# Mutating a nanobody against CutA

The surface covered by this nanobody lay on CutA, a divalent cation tolerance protein from an unclassified Pseudonocardia. It took in parts of two helices, a loop running on from one of them, and a neighbouring patch of strands. All structures and binding outcomes described here came from computation, and none was measured.

Target sequence: MTLWEVSTATPTESDARALARSAVQAGLAAGAQVEGPVGSVFVHQGEYGEGQEWRVSLMTSEARRVALQGHLVECHVWENPQVTWRELGASDGCADWVERVTRAD

Starting nanobody: QVQLVETGGGLVQPGGSLRLSCAASGFIFSARRLGWARQVPGKGLEWVSYISNDGKTYYQDSVKGRFTISRDNAKSTVYLQMNSLKPEDTAVYYCATIRLNRSNRPTIDSWGQGTQVTVSS

Folding the sequences together gives this model.
């Protein structure tokens, strides 16, 4: 049983909360956390930039991970958003909960 | 596949009003920014207005106070109410899905076939 944290970031807290809400309400994630503001530094089209972002971290099952990744890209405010993922270890109760609430039909 | 179908264009005298509608399908409407861009004769495509998924609205300066964008998520429809129309508003108006670039400026992601608006005395 493989669990995943899928992460992205947005330019505003309201964008982050909208992504988190839509993913959880669609059954693609069992839960999500919004953190921010965080400082960001980046290069875009050859230009150095700095700003603030809000991180979105979503917990999901292997069955829904790819669908969740696609949902985040489709609904994201940015045209080329960062979407990253990592495997989670979880307590048995947490793992059962995530699998139950993200079960595909 | 994203589909955006505009209606409501036409010929109107200066000072008049038009309401554009855009029926959208093929994507999660309630999760996306939607808006309007226009192509003025002899000029390039410029954004006009967009509305976020949480209902915040944005307008270019030349239309502020005259145009109002709104959305109806239940009908997957976005509207542009255009009041106090001027000859310089003459353009083909496109419904569009909007994303932001990394500098948080709007870019047009997908757009429809457009509807002609002509403001002429």
């Amino acid at each position: 049983m493989t669990l995943w944290e899928v992460s992205t970031a947005t330019p505003t807290e309201s964008d982050a909360r909208a992504l988190a809400r839509s993913a959880v309400q669609a059954g693609l994630a069992a839960g999500a956390q919004v953190e921010g503001p965080v400082g960001s530094v980046f290069v875009h089209q050859g230009e150095y930039g700095e700003g603030q972002e809000w991180r979105v971290s979503l917990m999901t099952s292997e069955a829904r991970r790819v669908a969740l990744q696609g949902h985040l890209v489709e609904c994201h405010v940015w045209e080329n958003p960062q979407v990253t993922w990592r495997e989670l270890g979880a307590s048995d109760g947490c793992a059962d909960w995530v699998e139950r609430v993200t079960r595909a039909d | 596949q994203v589909q955006l179908v505009e209606t409501g264009g036409g010929l109107v005298q200066p000072g008049g009003s038009l309401r554009l509608s855009c029926a959208a399908s093929g994507f999660i409407f309630s999760a996306r920014r939607l808006g309007w861009a226009r192509q003025v004769p002899g000029k390039g495509l410029e954004w006009v207005s967009y509305i976020s998924n949480d209902g915040k609205t944005y307008y270019q300066d030349s239309v502020k106070g005259r145009f109002t964008i709104s959305r109806d998520n239940a009908k997957s429809t976005v509207y542009l109410q255009m009041n106090s129309l001027k000859p310089e508003d003459t353009a083909v108006y496109y419904c569009a899905t909007i994303r932001l670039n990394r500098s948080n400026r709007p870019t047009i992601d997908s757009w429809g076939q457009g509807t002609q608006v002509t403001v002429s005395s």

Residues are numbered sequentially along each chain, without an antibody numbering scheme. At the start, the binder's CDR1 and CDR2 loops met the helices around target Asp15 and Cys75, while CDR3 followed the target loop from His76 to Glu79 and reached the strands. Each mutant was made from the best design so far, called the reference, and compared with it.

Mutant 1 had leucine in place of the binder's Thr107, a CDR3 residue that hydrogen-bonded to target Glu79. The mutation made predicted binding no different, and the reference stayed. Leucine rested against Glu79, so nonpolar contact apparently could stand in for the hydrogen bond.

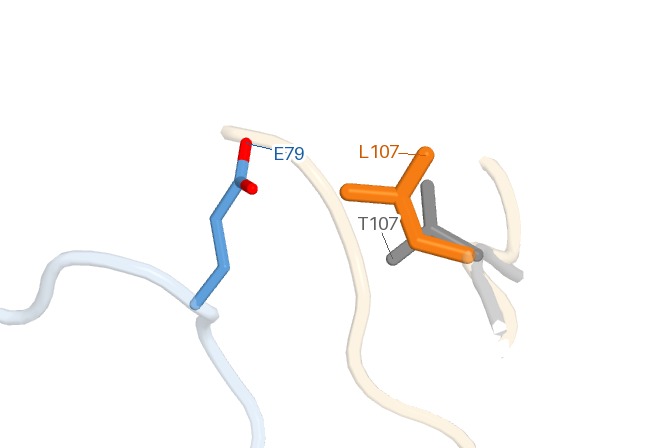
Leucine in place of Thr107 beside target Glu79, with the old side chain gray, the new one orange and target residues blue. Only one of the repeated predictions is pictured each time, with dashes for its possible hydrogen bonds; the text counts only contacts that most of the models share.

Mutant 2 had tyrosine in place of Arg32 in CDR1. The arginine formed a salt bridge with target Glu74, hydrogen-bonded to its backbone and touched Cys75. This mutant was predicted to bind less avidly than the reference and was dropped. Its position on the target was uncertain, but a rigid, neutral ring would plausibly be a poor substitute for a flexible, positive side chain here.

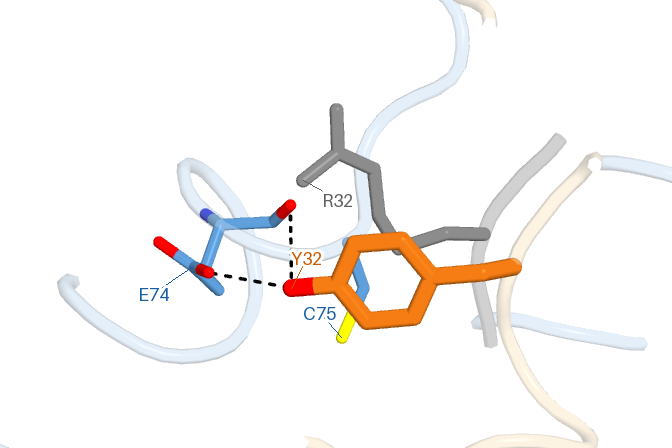
Tyrosine in place of Arg32, with target Glu74 and Cys75.

Mutant 3 had lysine in place of Arg99 in CDR3. The arginine hydrogen-bonded to the backbone of target Val73, Glu74, His76 and Trp78, and lay against Trp78 and Glu79. The computed verdict was an equivalent binder, leaving the reference unchanged. Lysine lost the bond to Trp78 but kept the others and leaned on His76, while binder Arg32 added packing against Glu74. Backbone carbonyls at the end of a helix carry partial negative charge, which probably suited either positive side chain.

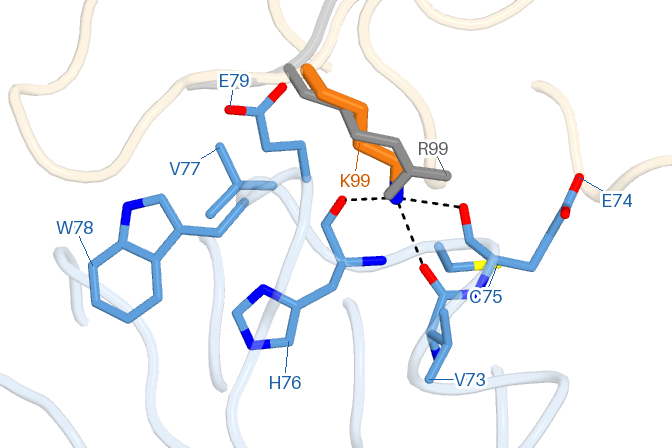
Lysine in place of Arg99, with target residues Val73 through Glu79.

Mutant 4 had tryptophan in place of Ala31 in CDR1 and leucine in place of Arg102 in CDR3. The alanine touched target Cys75, while the arginine lay against Phe42, His44 and Trp78 and paired with Glu53. Together the mutations disfavored binding in the model, and neither was kept. No reliable arrangement emerged. Crowding by tryptophan or loss of the salt bridge could each have been responsible.

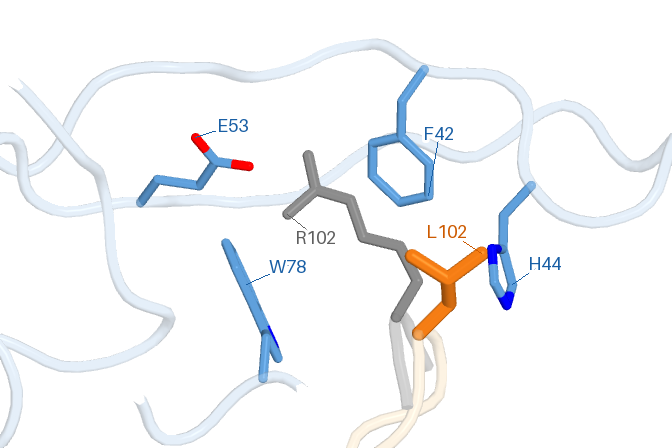
Leucine in place of Arg102, laid onto the earlier design's pose, with target Phe42, His44, Glu53 and Trp78.

Mutant 5 had lysine in place of Thr107, the hydrogen-bond partner of target Glu79. The prediction left the binder holding about as tightly, so threonine stayed. Lysine lay along Glu79 and formed a salt bridge with it, but binder Arg99 lost its bond to the Trp78 backbone. That loss, or competition from water, may have offset the new charge pair.

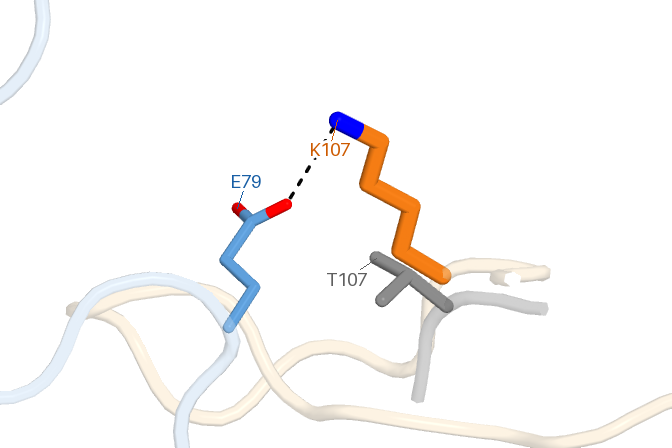
Lysine in place of Thr107, with target Glu79.

Mutant 6 had methionine in place of Phe27 and valine in place of Ile28, both in CDR1. The phenylalanine only grazed target Glu74, and the isoleucine rested on Cys75. The pair made no real difference to computed binding and was set aside. Methionine remained peripheral, while valine kept the Cys75 contact and made a backbone hydrogen bond to Glu74. Binder Arg32 lost its contact with Cys75, so the small changes may have cancelled.

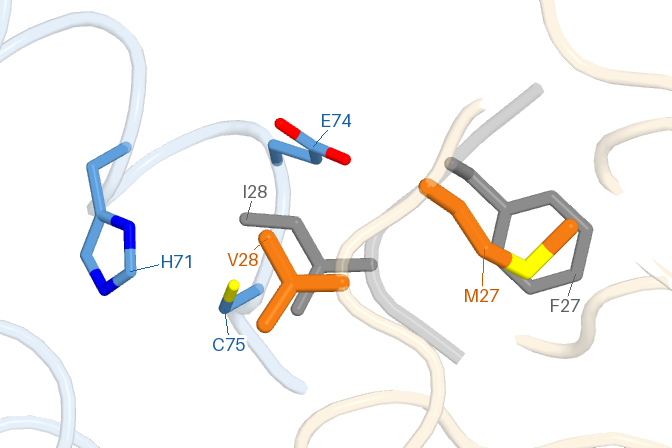
Methionine in place of Phe27 and valine in place of Ile28, with target His71, Glu74 and Cys75.

Mutant 7 had phenylalanine in place of Ser103, a CDR3 residue with no lasting hold on the target. It was predicted to bind more avidly and became the reference. The ring settled against target Phe42, His44, Glu47 and Gly49. It probably helped by covering a partly aromatic patch of strand that serine had left unused.

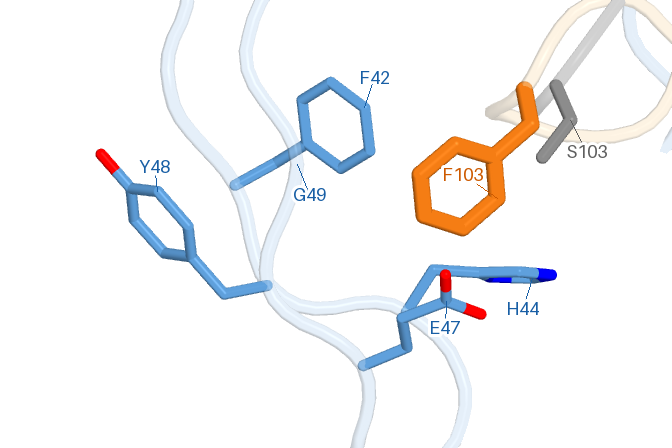
Phenylalanine in place of Ser103, with target Phe42, His44, Glu47, Tyr48 and Gly49.

Mutant 8 had aspartate in place of Arg99, which bonded to the target backbone between Val73 and Trp78. The modelled verdict was a severely impaired binder, and arginine was retained. The complex could not be placed with confidence. A short, negative side chain could not donate those hydrogen bonds and was probably repelled by the carbonyls and by target Glu79.

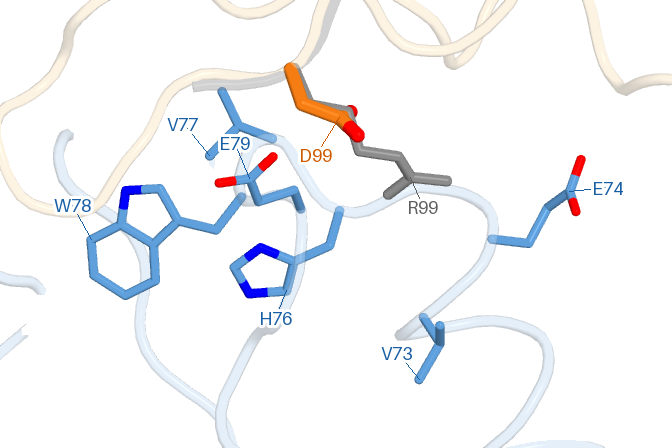
Aspartate in place of Arg99, laid onto the earlier design's pose, with target Val73, Glu74 and His76 through Glu79.

Mutant 9 had arginine in place of Asn53, a CDR2 residue that just brushed target Asp15 and Ala18. Its predicted influence on binding was neutral, and it was not adopted. Arginine formed a salt bridge with Asp15, while binder Arg99 lost its bond to the Glu74 backbone. Binder Arg33 already paired with Asp15, so a second positive charge perhaps added little.

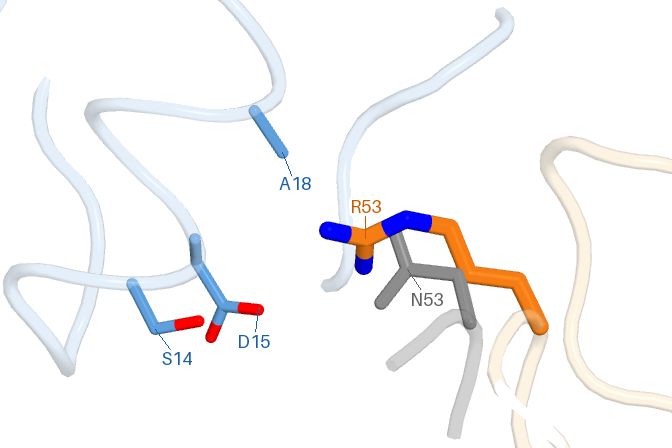
Arginine in place of Asn53, with target Ser14, Asp15 and Ala18.

Mutant 10 had lysine in place of Arg33 in CDR1 and serine in place of Arg99. Arg33 paired with target Asp15 and touched Val77, while Arg99 held the backbone around the helix end. The mutations left the binder gripping far less tightly in the prediction, and both were discarded. No dependable structure resulted. Serine was probably too short to replace the arginine's bonds, although its effect could not be separated from the lysine's.

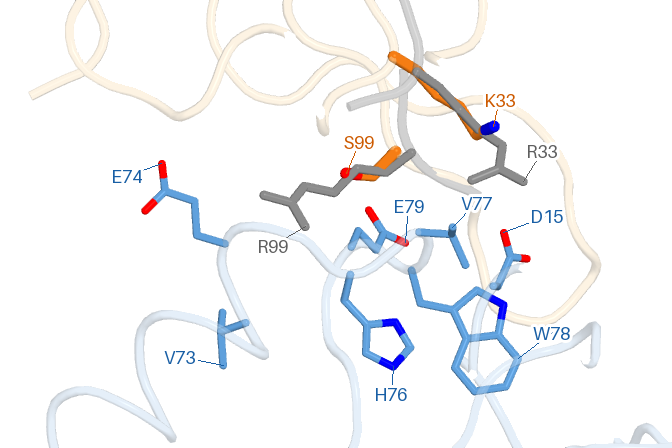
Lysine in place of Arg33 and serine in place of Arg99, with target Asp15, Val73, Glu74 and His76 through Glu79.

Mutant 11 had asparagine in place of Arg99 and serine in place of Leu100. Alongside the arginine's bonds, the leucine made backbone-to-backbone hydrogen bonds with target Val77 and Glu79, and its side chain covered Val77. The pair made predicted binding much weaker, so the reference stood. The binding geometry was unresolved. Asparagine lacked arginine's reach and charge, and serine lacked leucine's nonpolar bulk, so either could have loosened CDR3.

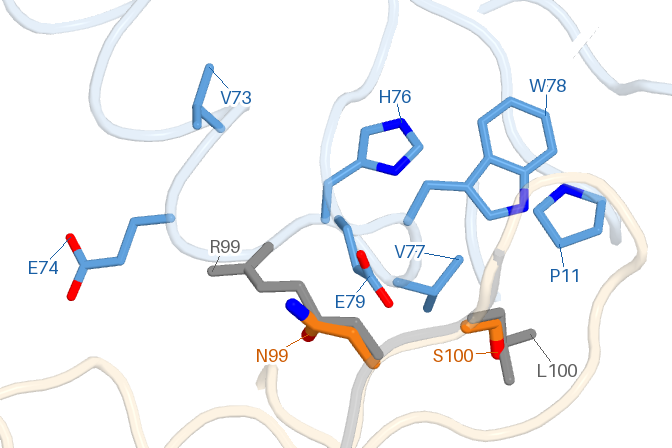
Asparagine in place of Arg99 and serine in place of Leu100, with target Pro11, Val73, Glu74 and His76 through Glu79.

Mutant 12 had tyrosine in place of Arg33, which contacted target Asp15 and Val77, and isoleucine in place of Thr107, which bonded to Glu79. It was expected to bind more avidly than the reference and replaced it. Tyrosine hydrogen-bonded to Asp15 and lay against both Asp15 and Val77, while isoleucine rested on Glu79. Broader packing may have outweighed the lost salt bridge, but neither mutation was tried alone, so the credit could not be divided.

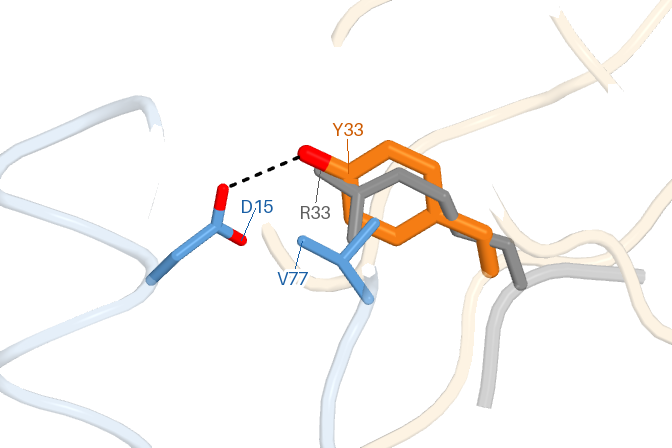
Tyrosine in place of Arg33, with target Asp15 and Val77.

Mutant 13 had proline in place of Phe103, whose ring by then contacted target Phe42, His44, Glu47, Tyr48 and Gly49. The predicted verdict was a greatly impaired binder, and phenylalanine stayed. Proline made only glancing contact with Trp78. Binder Asn101 gained a hydrogen bond to His44, but Asn104 lost its bond to Trp78. Besides uncovering the patch, proline's constrained backbone may have reshaped the loop, which would explain why it fared so poorly where serine had been tolerated.

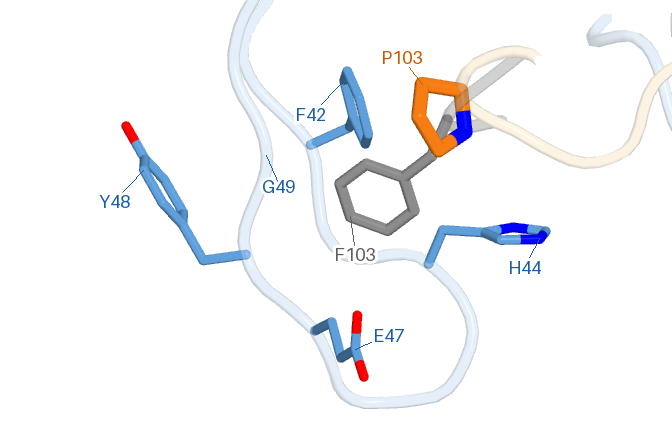
Proline in place of Phe103, with target Phe42, His44, Glu47, Tyr48 and Gly49.

Mutant 14 had phenylalanine in place of Arg105, a CDR3 residue that scarcely reached target Glu47. The mutation had a neutral influence on modelled binding and was not kept. The ring found no stable partner on the target, suggesting that this position offered little surface to cover.

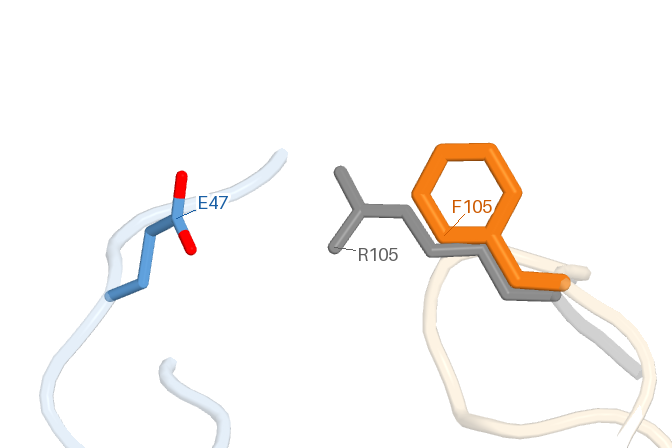
Phenylalanine in place of Arg105, with target Glu47.

Mutant 15 had isoleucine in place of Arg99. In this reference the arginine bonded to the backbone of target Val73, Glu74 and His76 and lay along Val77, Trp78 and Glu79. The binder was predicted to hold less tightly, and the mutation was rejected. Isoleucine touched only Glu79, and binder Ile28 lost contact with Cys75. Nonpolar bulk apparently could not replace the hydrogen bonds.

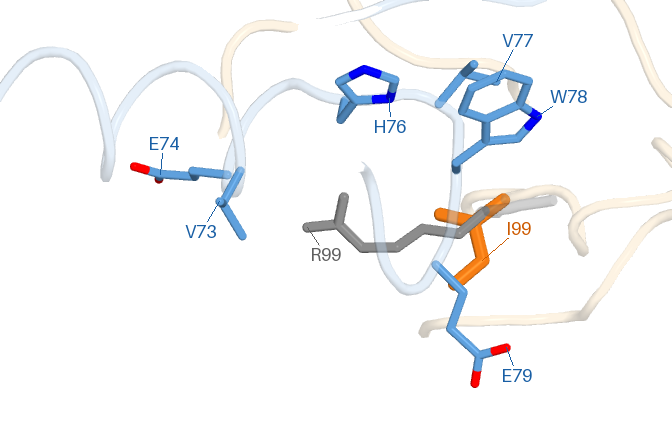
Isoleucine in place of Arg99, with target Val73, Glu74 and His76 through Glu79.

Mutant 16 had valine in place of Ala31, which touched target Cys75. The mutation made predicted binding stronger and was carried forward. Valine kept that contact and also reached Ala18, probably filling a small space between the two helices.

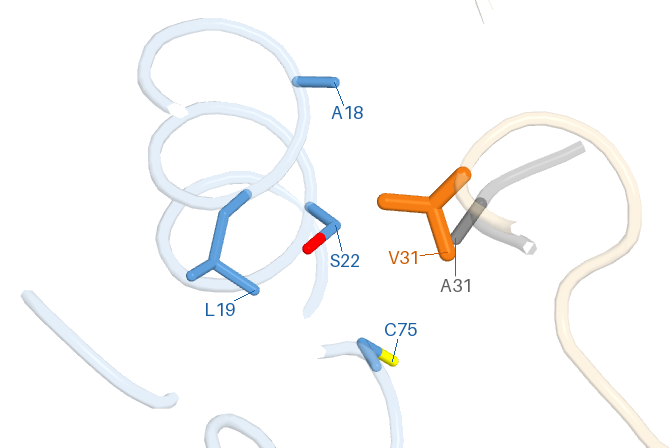
Valine in place of Ala31, with target Ala18, Leu19, Ser22 and Cys75.

Mutant 16 was the best design overall, carrying Val31, Tyr33, Phe103 and Ile107. It was predicted to bind far better than the starting nanobody, although confidence in its modelled interface was only moderate.

Final nanobody: QVQLVETGGGLVQPGGSLRLSCAASGFIFSVRYLGWARQVPGKGLEWVSYISNDGKTYYQDSVKGRFTISRDNAKSTVYLQMNSLKPEDTAVYYCATIRLNRFNRPIIDSWGQGTQVTVSS

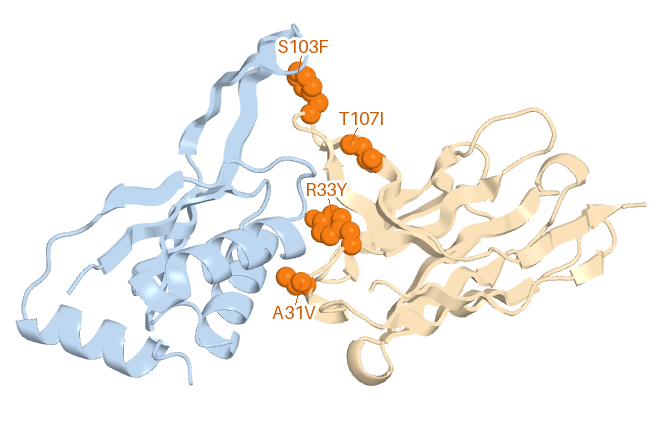
The whole final complex, with the target pale blue, the binder pale orange and side chains that differ from the start as orange spheres.

For this target, the predictions favored a long, positive side chain at binder position 99, either arginine or lysine, to bond to the target backbone at Val73, Glu74 and His76. They also favored an aromatic ring at 103 over the strand patch and a modest nonpolar residue at 31 between target Ala18 and Cys75, with arginine preferred to tyrosine at 32. Tyrosine at 33 and isoleucine at 107 were favored as a pair. Binder Leu100 on the target loop and Arg102 against Glu53 and the aromatic residues also supported the modelled interface, though neither was changed alone.

The predictions argued against acidic or nonpolar residues at 99 and proline at 103. Short polar residues at 99 and tryptophan at 31 were suspect, but appeared only alongside other mutations. Extra salt bridges from 53 or 107 brought no computed gain, nor did a ring at 105. Every favored mutant instead extended the binder's packing against the target while leaving Arg99 in place.